# An antibody Fv against the rhodanese domain of DUSP16

The antibody covered a largely hydrophobic surface on the rhodanese domain of human dual specificity protein phosphatase 16. Aliphatic side chains from strands and loops lay beside the end of a helix and the loop that followed it, with a few charged residues among them.

Target sequence: GTEKVLLIDSRPFVEYNTSHILEAININCSKLMKRRLQQDKVLITELIQHSAKHKVDIDCSQKVVVYDQSSQDVASLSSDCFLTVLLGKLEKSFNSVHLLAGGFAEFSRCFPGLCE

Starting Fv: VH: EVQLLESGGGLVQPGGSLRLSCAASGFTRSVYVMSWVRQAPGKGLEWVSSIIDQLGVIYYADSVKGRFTISRDNSKNTLYLQMNSLRAEDTAVYYCAREGGGDRDGSTTSNVWGQGTTVTVSS VL: QAVLTQPASLSASPGASASLTCTLRSGINVGDATIYWYQQKPGSPPQYLLRYGPDGDKQQGSGVPSRFSGSKDASANAGILLISGLQSEDEADYYCMIWWGGLQVFGGGTKLTVL

Structure prediction before any mutation:
Amino acid sequence: GTEKVLLIDSRPFVEYNTSHILEAININCSKLMKRRLQQDKVLITELIQHSAKHKVDIDCSQKVVVYDQSSQDVASLSSDCFLTVLLGKLEKSFNSVHLLAGGFAEFSRCFPGLCE
Amino acid sequence: EVQLLESGGGLVQPGGSLRLSCAASGFTRSVYVMSWVRQAPGKGLEWVSSIIDQLGVIYYADSVKGRFTISRDNSKNTLYLQMNSLRAEDTAVYYCAREGGGDRDGSTTSNVWGQGTTVTVSS
Amino acid sequence: QAVLTQPASLSASPGASASLTCTLRSGINVGDATIYWYQQKPGSPPQYLLRYGPDGDKQQGSGVPSRFSGSKDASANAGILLISGLQSEDEADYYCMIWWGGLQVFGGGTKLTVL
């Protein structure tokens, strides 16, 4: 019995593989991926499906929560960073997109049992 | 320090509805999990539902799914449990619990329970 | 099969140690789990004691004496709550809990009697 929230880990692949929030899908932070997203060479919904371990039912009405390692809020992000680009693309495809304040660092310190 | 106080318990007939409240004090902006856990007379602890704050991720036990709804009102620092289609087996003391939300140094995880509120479902 | 199994009761003498077990179901490896422990005295709500997880994750609850500690027995696939220097006020019900697949799962509890 789980809530239908799409949880996205926007950290580099090696950090995700070391540990991540349960059921999070990794959208790998890299310069190449950032450029492909900026240039619309990849559809965000297809990227989400490719990154999931099994078929996911993607619906624009889902709540989407994104996290990186430690960001506190969107206002403090540079206009050109990967997370800013990713959030922008997600907002075009989903009605409700949010940043997890404090990122994986705060979450994992508080709830190691909800991480894998 | 966080303190939790439950209210809204009472006697209700099968098929009825009841809304429980859990008022929290000592609130922080840290990530935390709020949960309802119940204990039937003479029995052990049974998890009912959790909400992970900021994510909005909600989980329910199979025994209550579709009948109970957990929610929060952040402006009042209050957790709710709306219980519909109540059954005799829902009779229990209902506890509110919080994990996480340490405020100052980020290394402290609070894990506190309220005093409980009693729900009795009986004809 | 229950996800977590605890013995229903355990007795020990004042000043001795009690070792309370929480056995995980086949298919769930205790080495990967974070085991939470709670104490409940008659007429009172549960109180958090500590958690013991993988890779050095452990946390003592606020105000919980150091004579309470957690460990794991890999060969038994069990979490362990050790209470040393038992005192009469340690007589209580003890519950373990894990997060499993987004759910909280409690053990059935152990009633500890201090004779």

All structures and binding outcomes here came from computation, and none was measured. The prefixes H: and L: mark the binder's heavy and light chains, and unprefixed residues belong to the target. Numbering is sequential along each chain.

At the start, H:V31 lay against F107 and F111, CDR-H2 covered V5, V65 and L100, and the light chain met the stretch from R109 to L114. Each mutant was made from the incumbent, the best design so far, and compared with it.

## H:G106N

H:G106, in CDR-H3, only grazed R109. With asparagine there, the mutant was level with the incumbent by the score and was not kept. The new side chain found no steady partner, which probably explained the indifference.

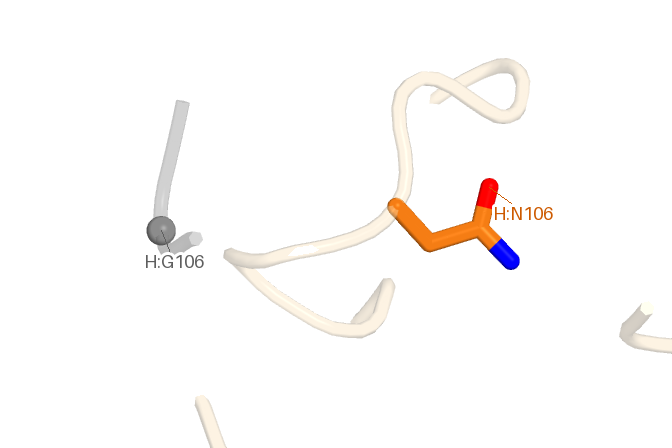
H:G106N is shown with the old binder laid onto the new pose, the old side chain gray and the new orange; target residues, blue in other close-ups, were too distant to draw. The close-ups each come from a single predicted structure, whose polar contacts are dashed; a bond that most other predictions lack is treated as absent in the text.

## H:Q54F, H:I58T, H:G106S and L:G102S

In CDR-H2, H:Q54 rested on L100 and hydrogen-bonded to the A101 backbone, while H:I58 touched E3. H:G106 and L:G102 brushed R109 and L22, respectively. This mutant was far inferior by the score, and it could not be placed reliably on the target. Phenylalanine cannot make the glutamine's side-chain hydrogen bond, a plausible cost, although any of the four mutations could have contributed.

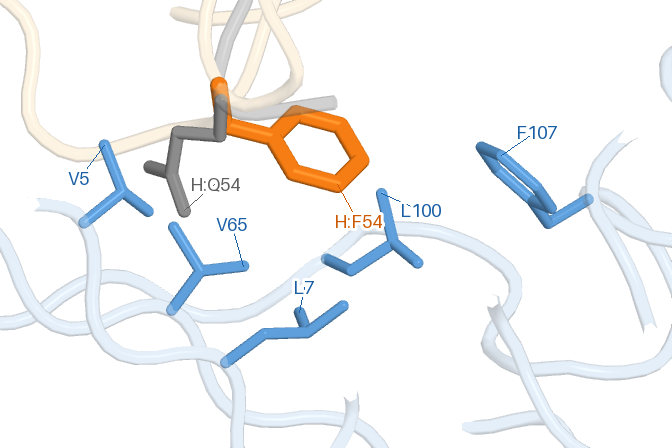
H:Q54F is shown with V5, L7, V65, L100 and F107, the old binder superposed on the new pose.

## H:L55F and H:E99F

H:L55 sat among V65, L100 and F107, its backbone hydrogen-bonded to K63, and H:E99 in CDR-H3 leaned on F111. The double phenylalanine proved inferior by the score. Its pose was uncertain. A rigid ring may have been too bulky for the leucine's place, but neither mutation was tested alone.

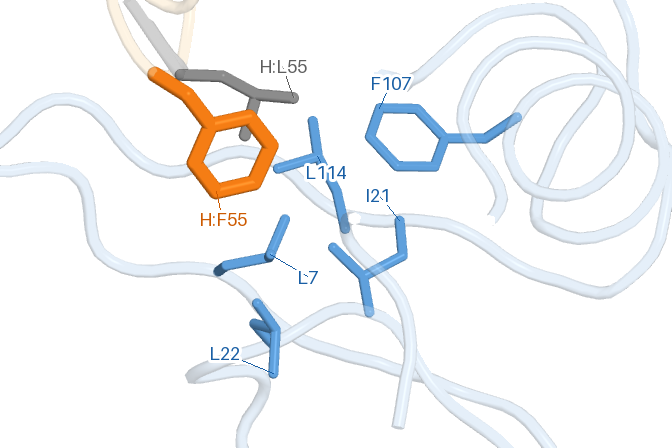
H:L55F appears with L7, I21, L22, F107 and L114, the old binder laid onto the new pose.

## H:E99M

Here the glutamate against F111 was changed alone. The score hardly moved, and the starting design stayed. Methionine only skimmed F111; elsewhere, H:S30 gained a contact with E106 and H:I58 lost E3. The negative charge therefore seemed dispensable, though a hydrophobic replacement brought no evident benefit.

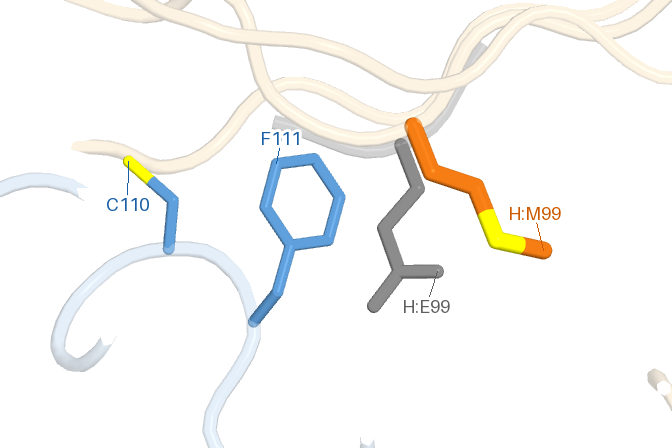
H:E99M is shown beside C110 and F111.

## L:W99F

L:W99, in CDR-L3, lay across G113 and L114. Phenylalanine was superior by the score, and this mutant became the incumbent. The smaller ring kept both contacts and also reached F111. Around it, L:Y36 replaced L:R51 in bonding to the C110 backbone, while packing of H:E99 on F111 and L:R51 on P112 was lost. A compact aromatic probably fitted this hydrophobic loop better than the broad indole.

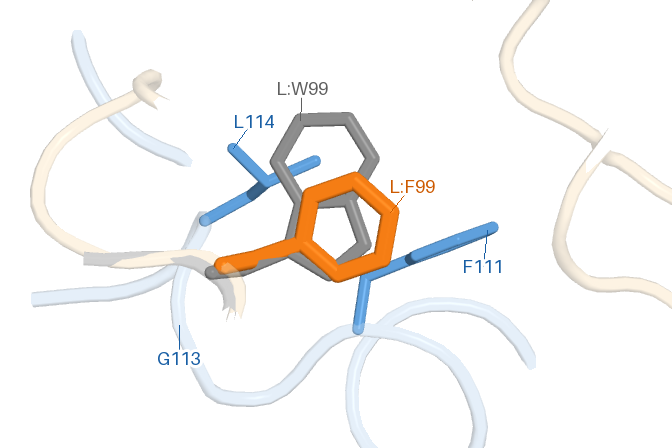
L:W99F is shown with F111, G113 and L114, the old binder superposed on the new pose.

## H:Q54F, H:G101F, H:D103S and L:G101N

H:Q54 still engaged L100 and A101. H:G101 grazed C110 and F111, L:G101 grazed L22 and G113, and H:D103 had no steady partner. By the score, the combination was far inferior. No dependable pose emerged. Both mutants carrying H:Q54F had now fared badly, but adding side chains at two glycines so near the target could also have caused crowding.

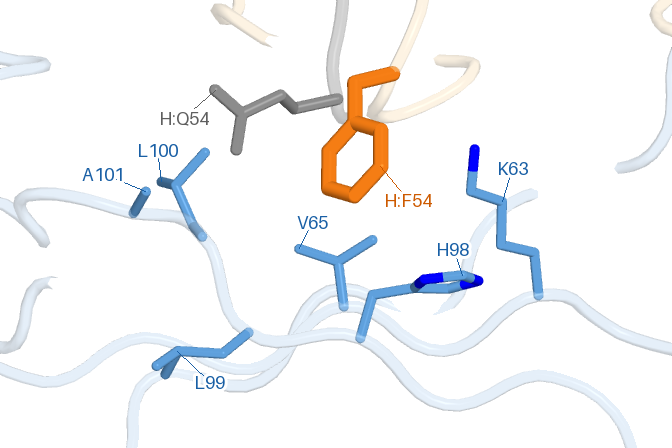
H:Q54F appears among K63, V65, H98, L99, L100 and A101.

## H:V31I

H:V31, in CDR-H1, contacted F107 and F111. Isoleucine scored about the same and was not adopted. It kept both rings and extended to L100, but H:I52 lost F107 and L:F99 lost F111. The extra carbon seemed to redistribute the packing without improving it.

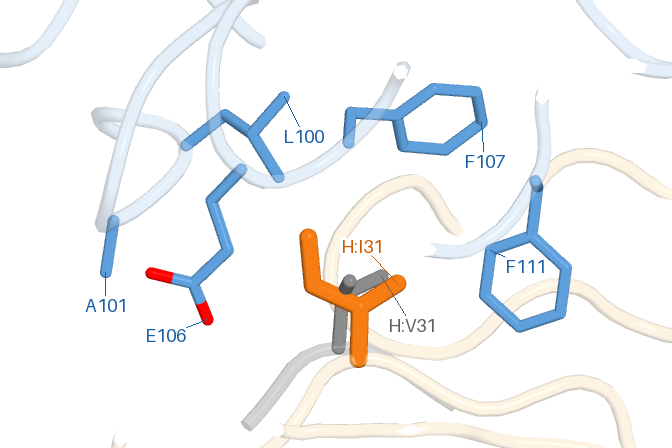
H:V31I is shown with L100, A101, E106, F107 and F111.

## L:P54F

L:P54, in CDR-L2, made glancing contact with P112. The mutant was neither superior nor inferior by the score, so proline stayed. The phenylalanine made no lasting contact, suggesting that its added hydrophobic surface had nothing to bury itself against.

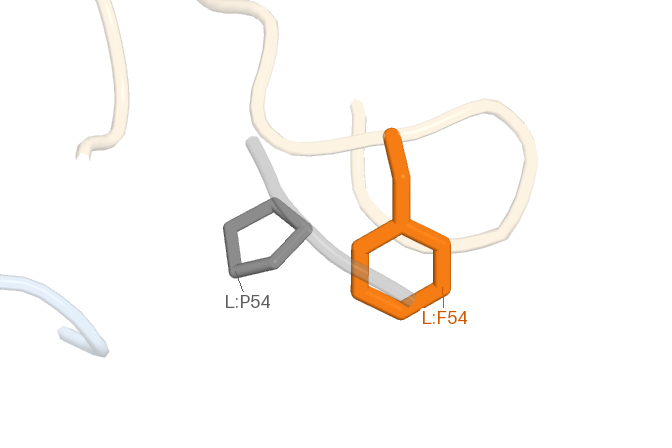
L:P54F is shown with the old binder laid onto the new pose and no target residue near enough to draw.

## H:I58N and L:T34Y

H:I58 now only brushed T2, as L:T34 in CDR-L1 did P112. The pair came out inferior by the score. Tyrosine did settle against P112, and asparagine lay loosely by T2 and E3, but H:I52 lost F107 and L114, and H:L55 lost L7. The gain at the edge may have been outweighed by poorer seating of CDR-H2.

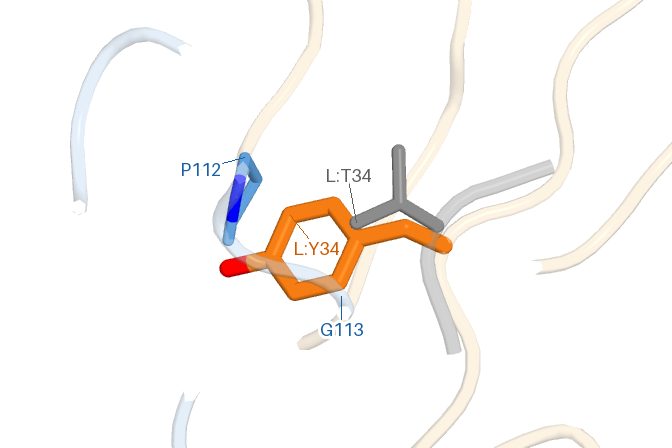
L:T34Y appears with P112 and G113, the old binder superposed on the new pose.

## L:F99S and L:W100L

L:F99 covered F111, G113 and L114, whereas L:W100 scarcely reached G113. Replacing both rings gave a mutant inferior by the score. Serine touched G113 and hydrogen-bonded to its backbone but gave up F111 and L114, and leucine had no steady contact. The new polar bond probably could not repay the lost hydrophobic burial.

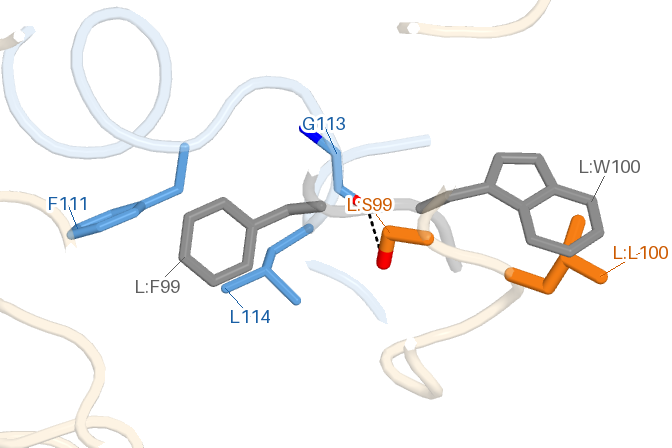
L:F99S and L:W100L are shown with F111, G113 and L114.

## H:Y32V, H:Q54K, H:L55N and H:V57Y

H:L55 was nestled among L7, V65, L100 and F107, next to H:Q54 on L100 and A101. H:Y32 grazed F111, and H:V57 had no stable contact in this incumbent. The result was far inferior by the score, with no trustworthy pose. Putting a polar amide in the leucine's hydrophobic surroundings was a likely cost, though it could not be separated from the other mutations.

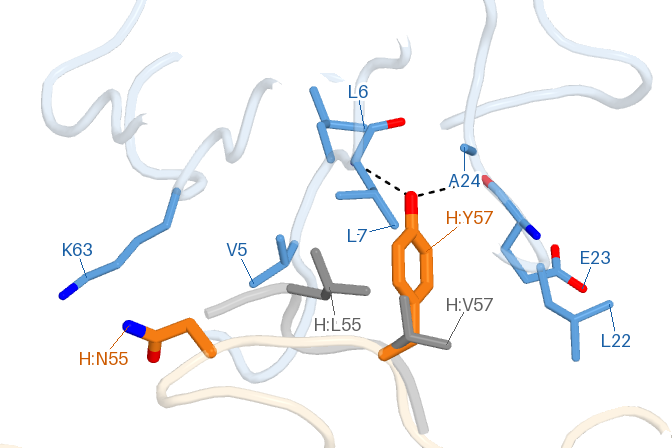
H:L55N and H:V57Y appear with V5, L6, L7, L22, E23, A24 and K63, the old binder laid onto the new pose.

## H:T108I and L:W100H

H:T108, in CDR-H3, had no regular contact with the target, and L:W100 only skimmed G113. Superior by the score, this mutant took over as incumbent. Neither new side chain held on to the target, and the hydrogen bond to the C110 backbone simply passed from L:Y36 back to L:R51. The contacts did not explain the gain.

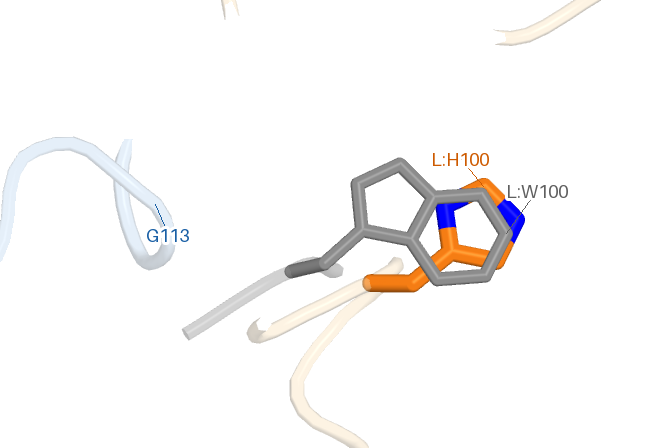
L:W100H is shown beside G113.

## L:A33Y, L:T34D, L:F99W and L:H100W

Two CDR-L1 mutations accompanied the return of both CDR-L3 tryptophans. L:F99 had covered F111, G113 and L114, and L:T34 had brushed P112; L:A33 and L:H100 had no steady partners. The score placed this mutant as far inferior. Its pose was unresolved. Undoing mutations from two favorable steps probably hurt, but the CDR-L1 pair may have added to the damage.

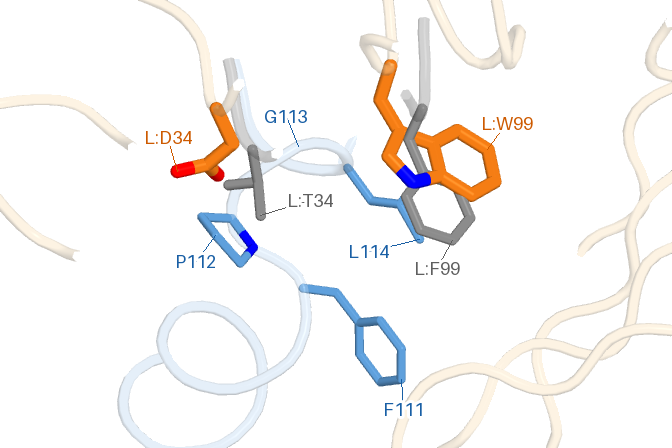
L:F99W and L:T34D appear with F111, P112, G113 and L114.

## H:D103S

H:D103, in CDR-H3, made no persistent contact. Serine left the score essentially unchanged, and the incumbent stood. It found no partner either, consistent with a position that contributed little to the interface.

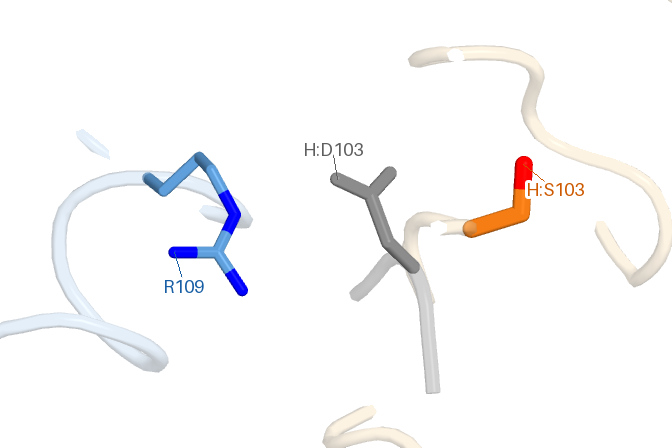
H:D103S is shown with R109.

## H:Q54G, H:G100S, H:D103S and H:R104G

In this incumbent, H:Q54 lay on L100 with its backbone bonded to K63, and H:R104 made a hydrogen bond to Q72 and a salt bridge to E106. H:G100 grazed F111, while H:D103 remained unengaged. The mutant was inferior by the score.

H:G54 only brushed V65, and H:G104 had neither of the arginine's interactions. H:S100 still grazed F111, and H:S103 gained packing and a backbone hydrogen bond with E106. Since H:D103S alone had been neutral, cutting two long side chains back to glycine seemed the likelier cause.

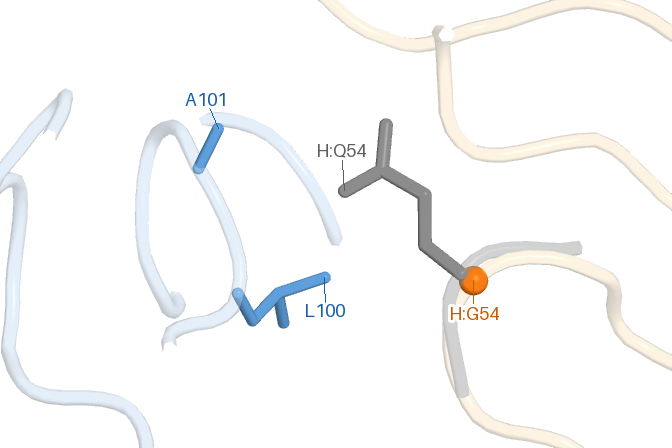
H:Q54G is shown with L100 and A101.

## H:E99I, H:D103S, L:A33Y and L:T34D

H:E99 lightly touched F111, as L:T34 did P112; H:D103 and L:A33 had no steady contacts. This mutant was slightly superior by the score, and all four mutations were kept.

L:D34 and L:P54 now rested against P112, while L:R51 lost its bond to C110. H:I99 only skimmed F111, and H:S103 and L:Y33 stayed unengaged. Closer packing around P112 may have helped, although no single mutation could be credited. The CDR-L1 pair was tolerated here, which cast more suspicion on the tryptophans that had accompanied it earlier.

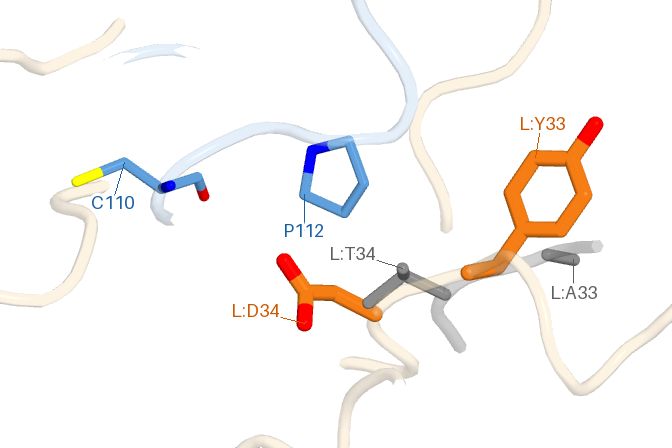
L:T34D and L:A33Y appear with C110 and P112.

## The resulting design

That last mutant was the best overall, far superior to the start by the score and with a confidently predicted interface. It carried H:E99I, H:D103S, H:T108I, L:A33Y, L:T34D, L:W99F and L:W100H.

Final Fv: VH: EVQLLESGGGLVQPGGSLRLSCAASGFTRSVYVMSWVRQAPGKGLEWVSSIIDQLGVIYYADSVKGRFTISRDNSKNTLYLQMNSLRAEDTAVYYCARIGGGSRDGSITSNVWGQGTTVTVSS VL: QAVLTQPASLSASPGASASLTCTLRSGINVGDYDIYWYQQKPGSPPQYLLRYGPDGDKQQGSGVPSRFSGSKDASANAGILLISGLQSEDEADYYCMIFHGGLQVFGGGTKLTVL

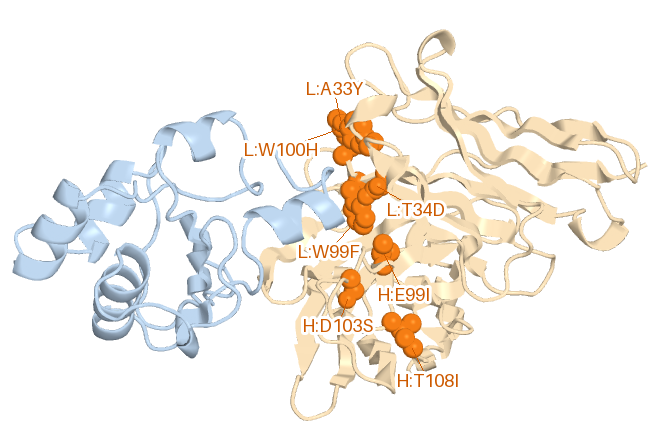
The whole final complex is shown with the target pale blue, the binder pale orange and the side chains that differ from the start as orange spheres.

## What this target wants from a binder

The predictions favored moderately sized hydrophobic side chains over the center of the site. H:V31 and H:V33 covered F111, H:I52 bridged F107 and L114, H:L55 met L7, L100 and F107, and H:V57 touched V5. The clearest preference was at L:99, where phenylalanine spanned F111, G113 and L114 and was superior to tryptophan as a single mutation. At H:54, the predictions favored glutamine, which could both lie on L100 and bond to the A101 backbone, although its replacements were only tested alongside other mutations.

The periphery looked more forgiving. L:D34 and L:P54 packed against P112, but single mutations at L:54, H:99, H:103 and H:106 made little difference. H:I108 and L:H100 were favored as a pair without any steady contact of their own.

For predicted binding, the changes to avoid were tryptophan or serine at L:99 and combinations that put phenylalanine, lysine or glycine at H:54, or phenylalanine or asparagine at H:55. New contacts at the edge did not appear to compensate for lost packing on F107, F111 and L114.